# Mutating a helical minibinder against elongation factor Ts

The target is bacterial elongation factor Ts.

Target sequence: MKISLEDIKKLRELSGAGMTDAKQALVEAAGDFDKALQAMKKKGLSKAAKRAEREARAGLVATYTHDGRIGVVVEVNCETGFVAKTDEFKDLVKDLSLQIAASDPADTKELLAQEFIKDQAKTVGDVVNESIAKLGENIVVRRFERLELGDTE

Starting binder sequence: SYKERVEEAIEEYEGVKKILKAALEKAKRYGLNDKATKRKIKHLRIALSIADQEVKKWMAKLLAQ

All structures and outcomes described here are predictions from a structural model, plausible but not verified by measurement.

## 1. Mutant E12->A

The starting binder has no reliably placed complex, so its E12, in helix 1, has no assignable partner. Changing this glutamate to alanine is predicted to be advantageous, and the mutant becomes the parent sequence.

The binder now takes up a defined position, but A12 makes no lasting contact with the target, so the contacts do not explain the gain. Alanine's small size or its preference for helices may contribute.

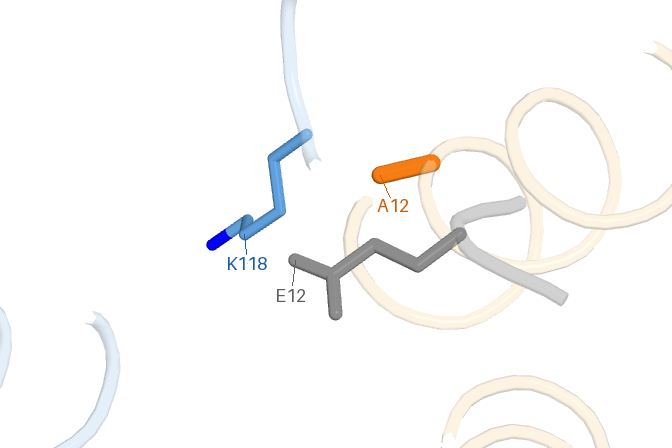
Binder mutation E12->A near target K118, with the old side chain gray, the new one orange and the target's residues blue. Each close-up shows one of several predicted models, with close polar atoms joined by dashes; a bond that most other predictions lack is treated as absent in the text.

## 2. Mutant L20->I with E54->L

Binder L20, in helix 1, only grazes target Q120, while E54, in helix 2, forms a salt bridge with target K94. With isoleucine and leucine in their respective places, the modelled interface deteriorates, and the parent sequence is kept.

The mutant cannot be placed with confidence. Losing the salt bridge could be responsible, as could putting a β-branched residue into a helix, but the two effects cannot be separated.

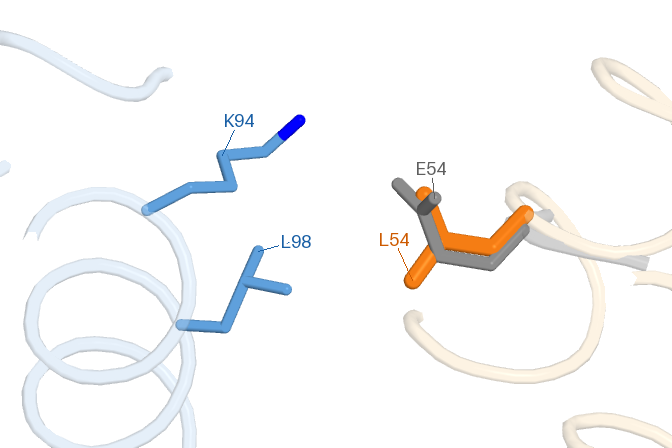
Binder mutation E54->L with target K94 and L98.

## 3. Mutant Q53->M

Q53, in binder helix 2, hydrogen-bonds to target H66 and D67 and rests against the histidine. Methionine is predicted to be tolerated here, but it brings no gain and is not adopted.

M53 still lies against H66, without the hydrogen bonds. Either those bonds add little, or the nonpolar contact makes up for them.

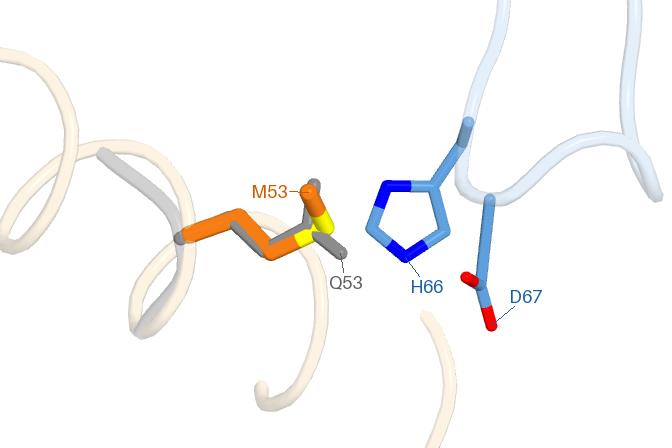
Binder mutation Q53->M with target H66 and D67.

## 4. Mutant I46->W

Binder I46, in helix 2, sits against the nonpolar side chains of target I70 and A102. Enlarging it to tryptophan is predicted to be severely damaging, so isoleucine stays.

No dependable complex remains. The indole ring is probably too bulky for the space that isoleucine fills, and would hold the helix away from the target.

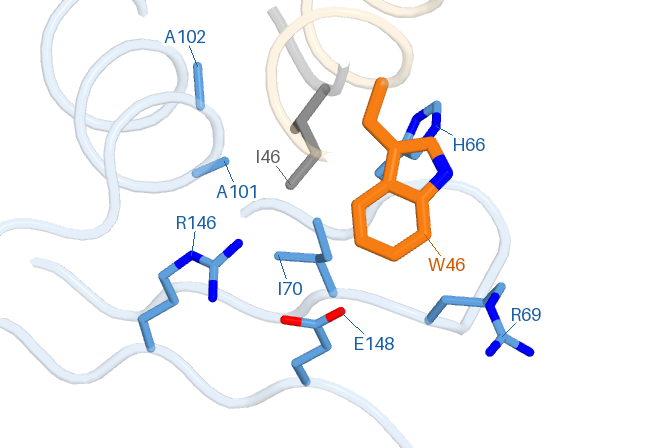
Binder mutation I46->W among target residues including H66, I70, A102 and R146.

## 5. Mutant H43->R

H43, in binder helix 2, lies against target S103 and D104, where a helix gives way to a loop. The mutation to arginine is predicted to be harmful and is set aside.

The binder's position becomes uncertain. Although arginine could in principle pair with D104, the result suggests that a compact ring suits this spot better than a long, charged chain.

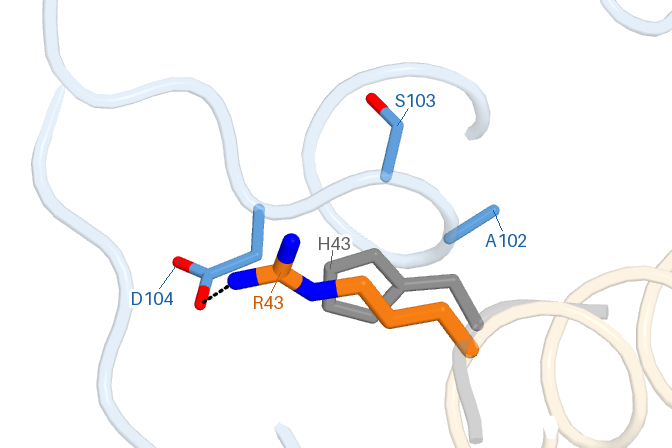
Binder mutation H43->R with target A102, S103 and D104.

## 6. Mutant I50->L

Binder I50, in helix 2, nestles among target H66, L98, A101 and A102. When its isomer leucine takes its place, the modelled interface deteriorates sharply, and the parent sequence stands.

The model no longer settles on a binding arrangement. Because the two residues match in size and are similarly hydrophobic, shape is the likely cause: isoleucine branches next to the backbone, and leucine one carbon farther out.

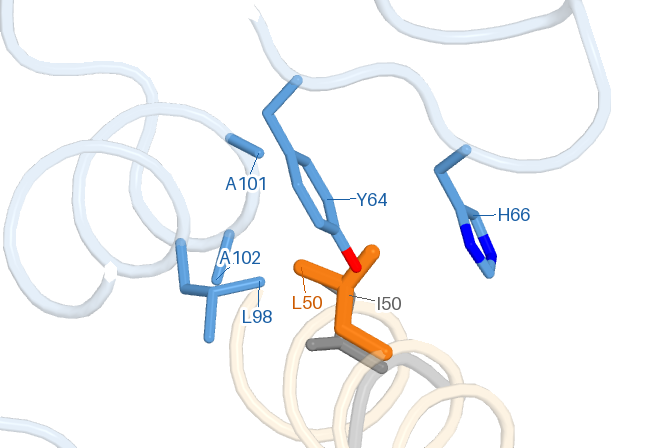
Binder mutation I50->L with target Y64, H66, L98, A101 and A102.

## 7. Mutant S49->H

S49, in binder helix 2, forms a hydrogen bond with target H66. A histidine at this position is predicted to be damaging, and serine is retained.

The mutant has no well-defined place on the target. Histidine can also form hydrogen bonds, but its ring probably needs more room than is available so close to H66.

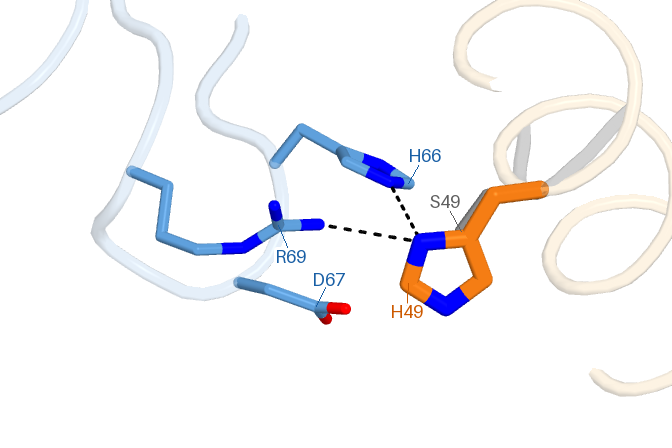
Binder mutation S49->H with target H66, D67 and R69.

## 8. Mutant H43->M with I46->F

These mutations fall on neighbouring turns of binder helix 2, where H43 touches target S103 and D104 and I46 touches target I70 and A102. Together they are predicted to be very harmful, and neither is kept.

No trustworthy complex emerges. Phenylalanine may crowd the site, as tryptophan appears to, and methionine lacks histidine's polar ring, but the loss cannot be assigned to either alone.

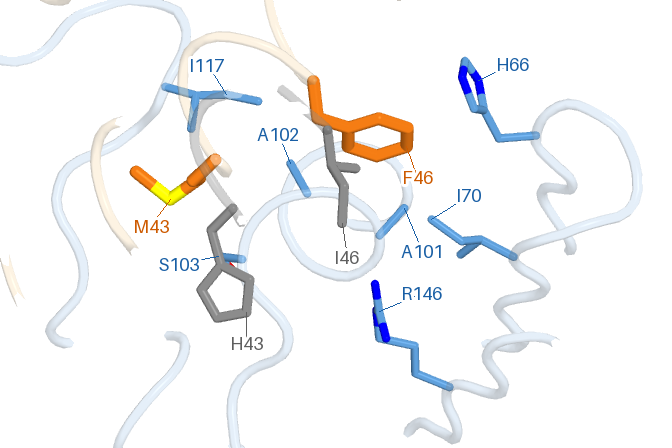
Binder mutations I46->F and H43->M among target residues including I70, A102 and S103.

## 9. Mutant I19->R

Binder I19, in helix 1, makes only glancing contact with target Q120. With arginine in its place, the modelled interface improves greatly, and this mutant becomes the parent sequence.

R19 forms a salt bridge with target E115, hydrogen-bonds to the backbone of target I117 and lies along Q120. Meanwhile, target K118 leaves binder Y13 and V16 and rests against binder A12. Arginine's reach and its charged, hydrogen-donating tip probably anchor helix 1 to this polar loop in a way that isoleucine cannot.

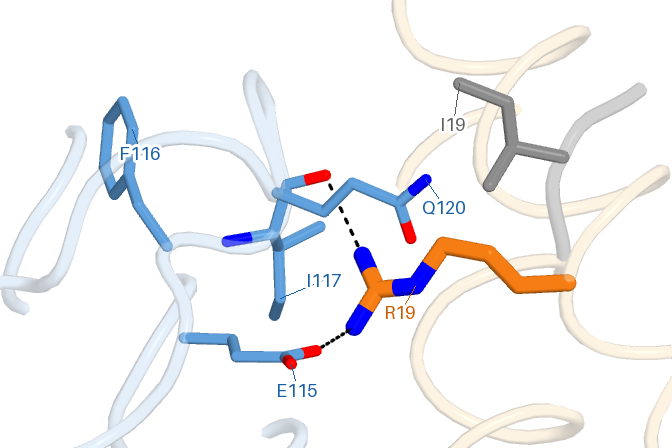
Binder mutation I19->R with target E115, F116, I117 and Q120.

## 10. Mutant E11->R

E11, in binder helix 1, has no persistent partner on the target. Reversing its charge with arginine is predicted to be harmless but of no benefit, so the parent sequence is unchanged.

R11 likewise makes no stable contact. Nearby, binder E8 gains packing and a salt bridge with target K118, which are apparently not enough to improve the design.

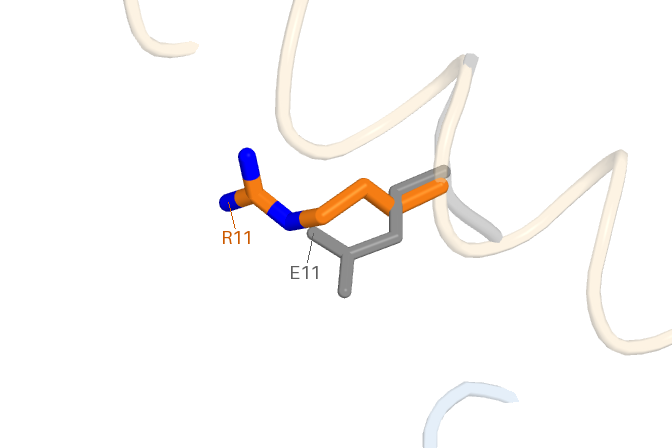
Binder mutation E11->R, with no target residue close enough to be drawn.

## 11. Mutant H43->K

In the present parent sequence, binder H43 hydrogen-bonds to the backbone of target S103 and leans on both S103 and D104. Lysine here is predicted to be highly damaging and is not carried forward.

K43 preserves the hydrogen bond and the contact with S103 but no longer touches D104. As with arginine, a flexible cation seems a poor substitute for the ring, whose fit may matter more than the hydrogen bond alone.

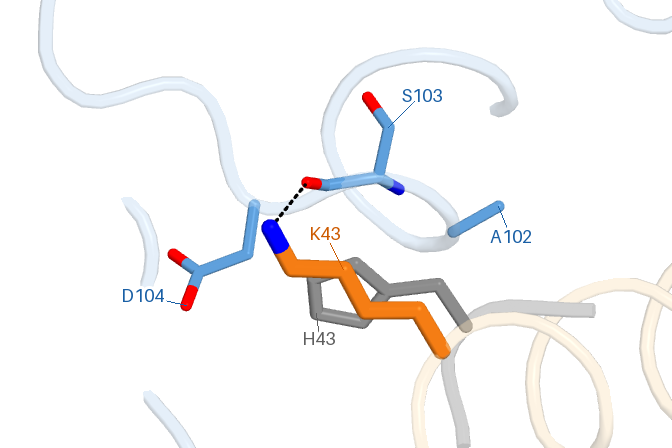
Binder mutation H43->K with target A102, S103 and D104.

## 12. Mutant E54->D

Binder E54 now rests against target L98. Shortening it to aspartate is predicted to be harmful, so the glutamate remains.

D54 has no lasting contact with the target. With one methylene fewer, it probably falls short of L98, and aspartate is also less favorable within a helix.

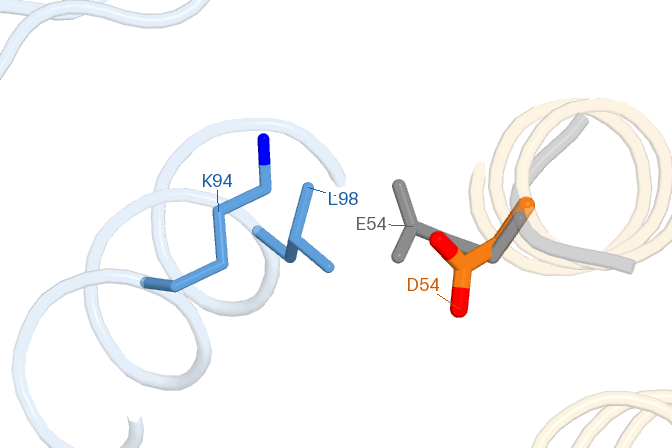
Binder mutation E54->D with target K94 and L98.

## 13. Mutant R19->T with I46->F

Binder R19 engages target E115, I117 and Q120, while binder I46 meets target I70 and A102. With threonine at 19 and phenylalanine at 46, the modelled interface deteriorates greatly, and both mutations are dropped.

T19 hydrogen-bonds to Q120 but loses the salt bridge and the backbone hydrogen bond. F46 touches target I70 and E148 instead of I70 and A102, and binder R5 comes close to the similarly charged target K118. A weakened loop anchor and an ill-fitting ring may both contribute, in unknown proportions.

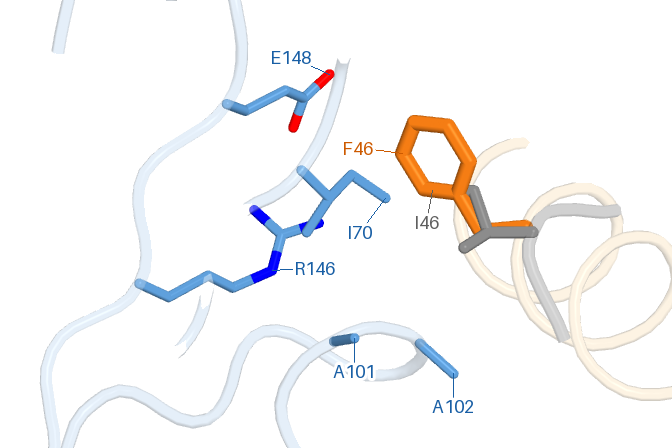
Binder mutation I46->F with target I70, A101, A102, R146 and E148.

## 14. Mutant E11->R with E54->Q

Binder E11 has no regular target partner, and binder E54 lies against target L98. Changing them to arginine and glutamine is predicted to be helpful, and the double mutant becomes the parent sequence.

R11 still makes no stable contact, Q54 keeps the contact with L98, and binder E8 again packs and forms a salt bridge with target K118. Since E11->R alone gives the same E8 contacts without benefit, the gain probably comes from E54->Q, by itself or in combination. Glutamine retains the reach that aspartate lacks while removing a charge from beside a hydrophobic residue.

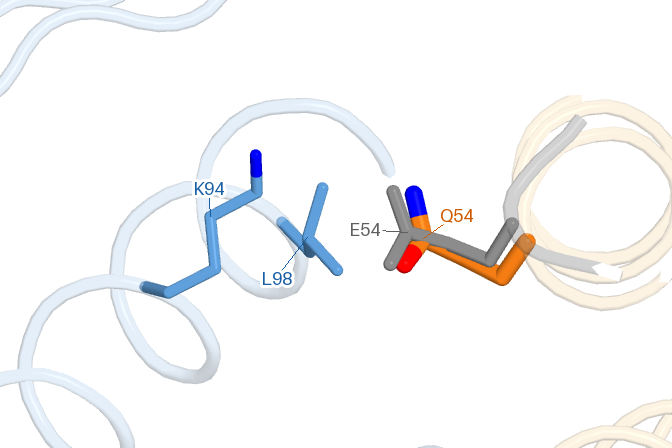
Binder mutation E54->Q with target K94 and L98.

## 15. Mutant K57->I

K57, in binder helix 2, sits near another positive charge, target K94. The mutation to isoleucine leaves the modelled interface about as good as before and is not adopted.

I57 has no consistent target contact, and binder Q53 gains a hydrogen bond to target Y64. The repulsion between the lysines is probably weak, perhaps because water screens it.

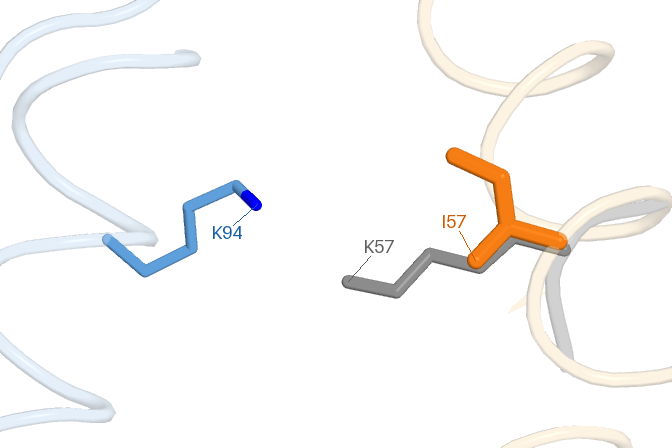
Binder mutation K57->I with target K94.

## 16. Mutant A12->F

Binder A12 lies against target K118. Replacing it with phenylalanine is predicted to be strongly damaging, so alanine is kept.

F12 still touches K118, but binder E8 loses its packing and salbridge partner in that lysine, and binder R5 loses its salt bridge with target D91. The large ring probably displaces the start of helix 1. Alanine's advantage over both glutamate and phenylalanine suggests that this position needs a small residue.

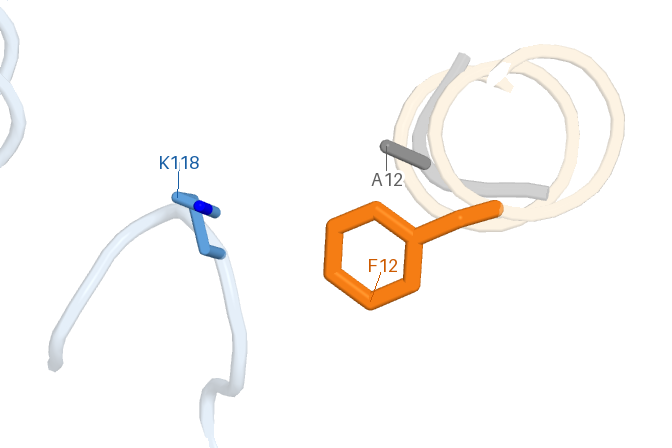
Binder mutation A12->F with target K118, the old binder superimposed on the new pose.

## The final design

The best design is mutant 14, which carries E11->R, E12->A, I19->R and E54->Q. It is predicted to be far better than the starting binder, and its interface is modelled with confidence.

Final binder sequence: SYKERVEEAIRAYEGVKKRLKAALEKAKRYGLNDKATKRKIKHLRIALSIADQQVKKWMAKLLAQ

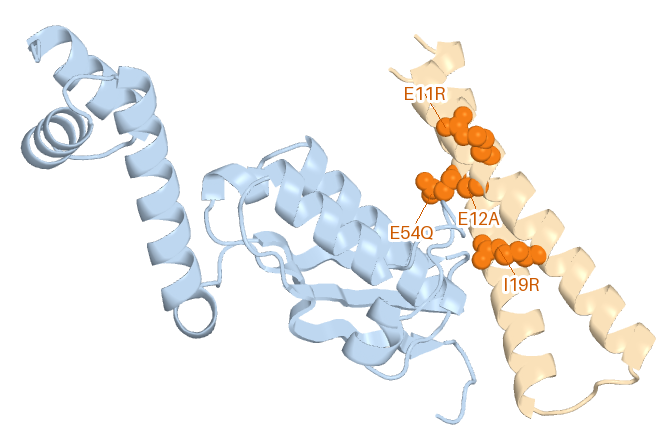
The whole final complex, with the target pale blue, the binder pale orange and the side chains that differ from the start as orange spheres.

## What this target wants from a binder

The predictions favor a closely fitted hydrophobic centre on helix 2. Binder I46 meets target I70 and A102, and binder I50 meets target Y64, H66, L98, A101 and A102. Isoleucine fares best of the residues tried at both positions.

Around this centre, the models prefer polar side chains of suitable size: a small serine at 49 to hydrogen-bond with target H66, a histidine at 43 against target S103 and D104, and an uncharged glutamine at 54 that reaches target L98. Binder positions 11, 53 and 57 appear more permissive.

On helix 1, the predictions favor arginine at 19, which grips the target loop through E115 and Q120. They also favor alanine at 12, which seems to leave room for binder R5 and E8 to pair with target D91 and K118.

The changes they discourage are added bulk at binder positions 12, 46 and 49, altered branching at 50, long cations at 43 and a shortened acid at 54.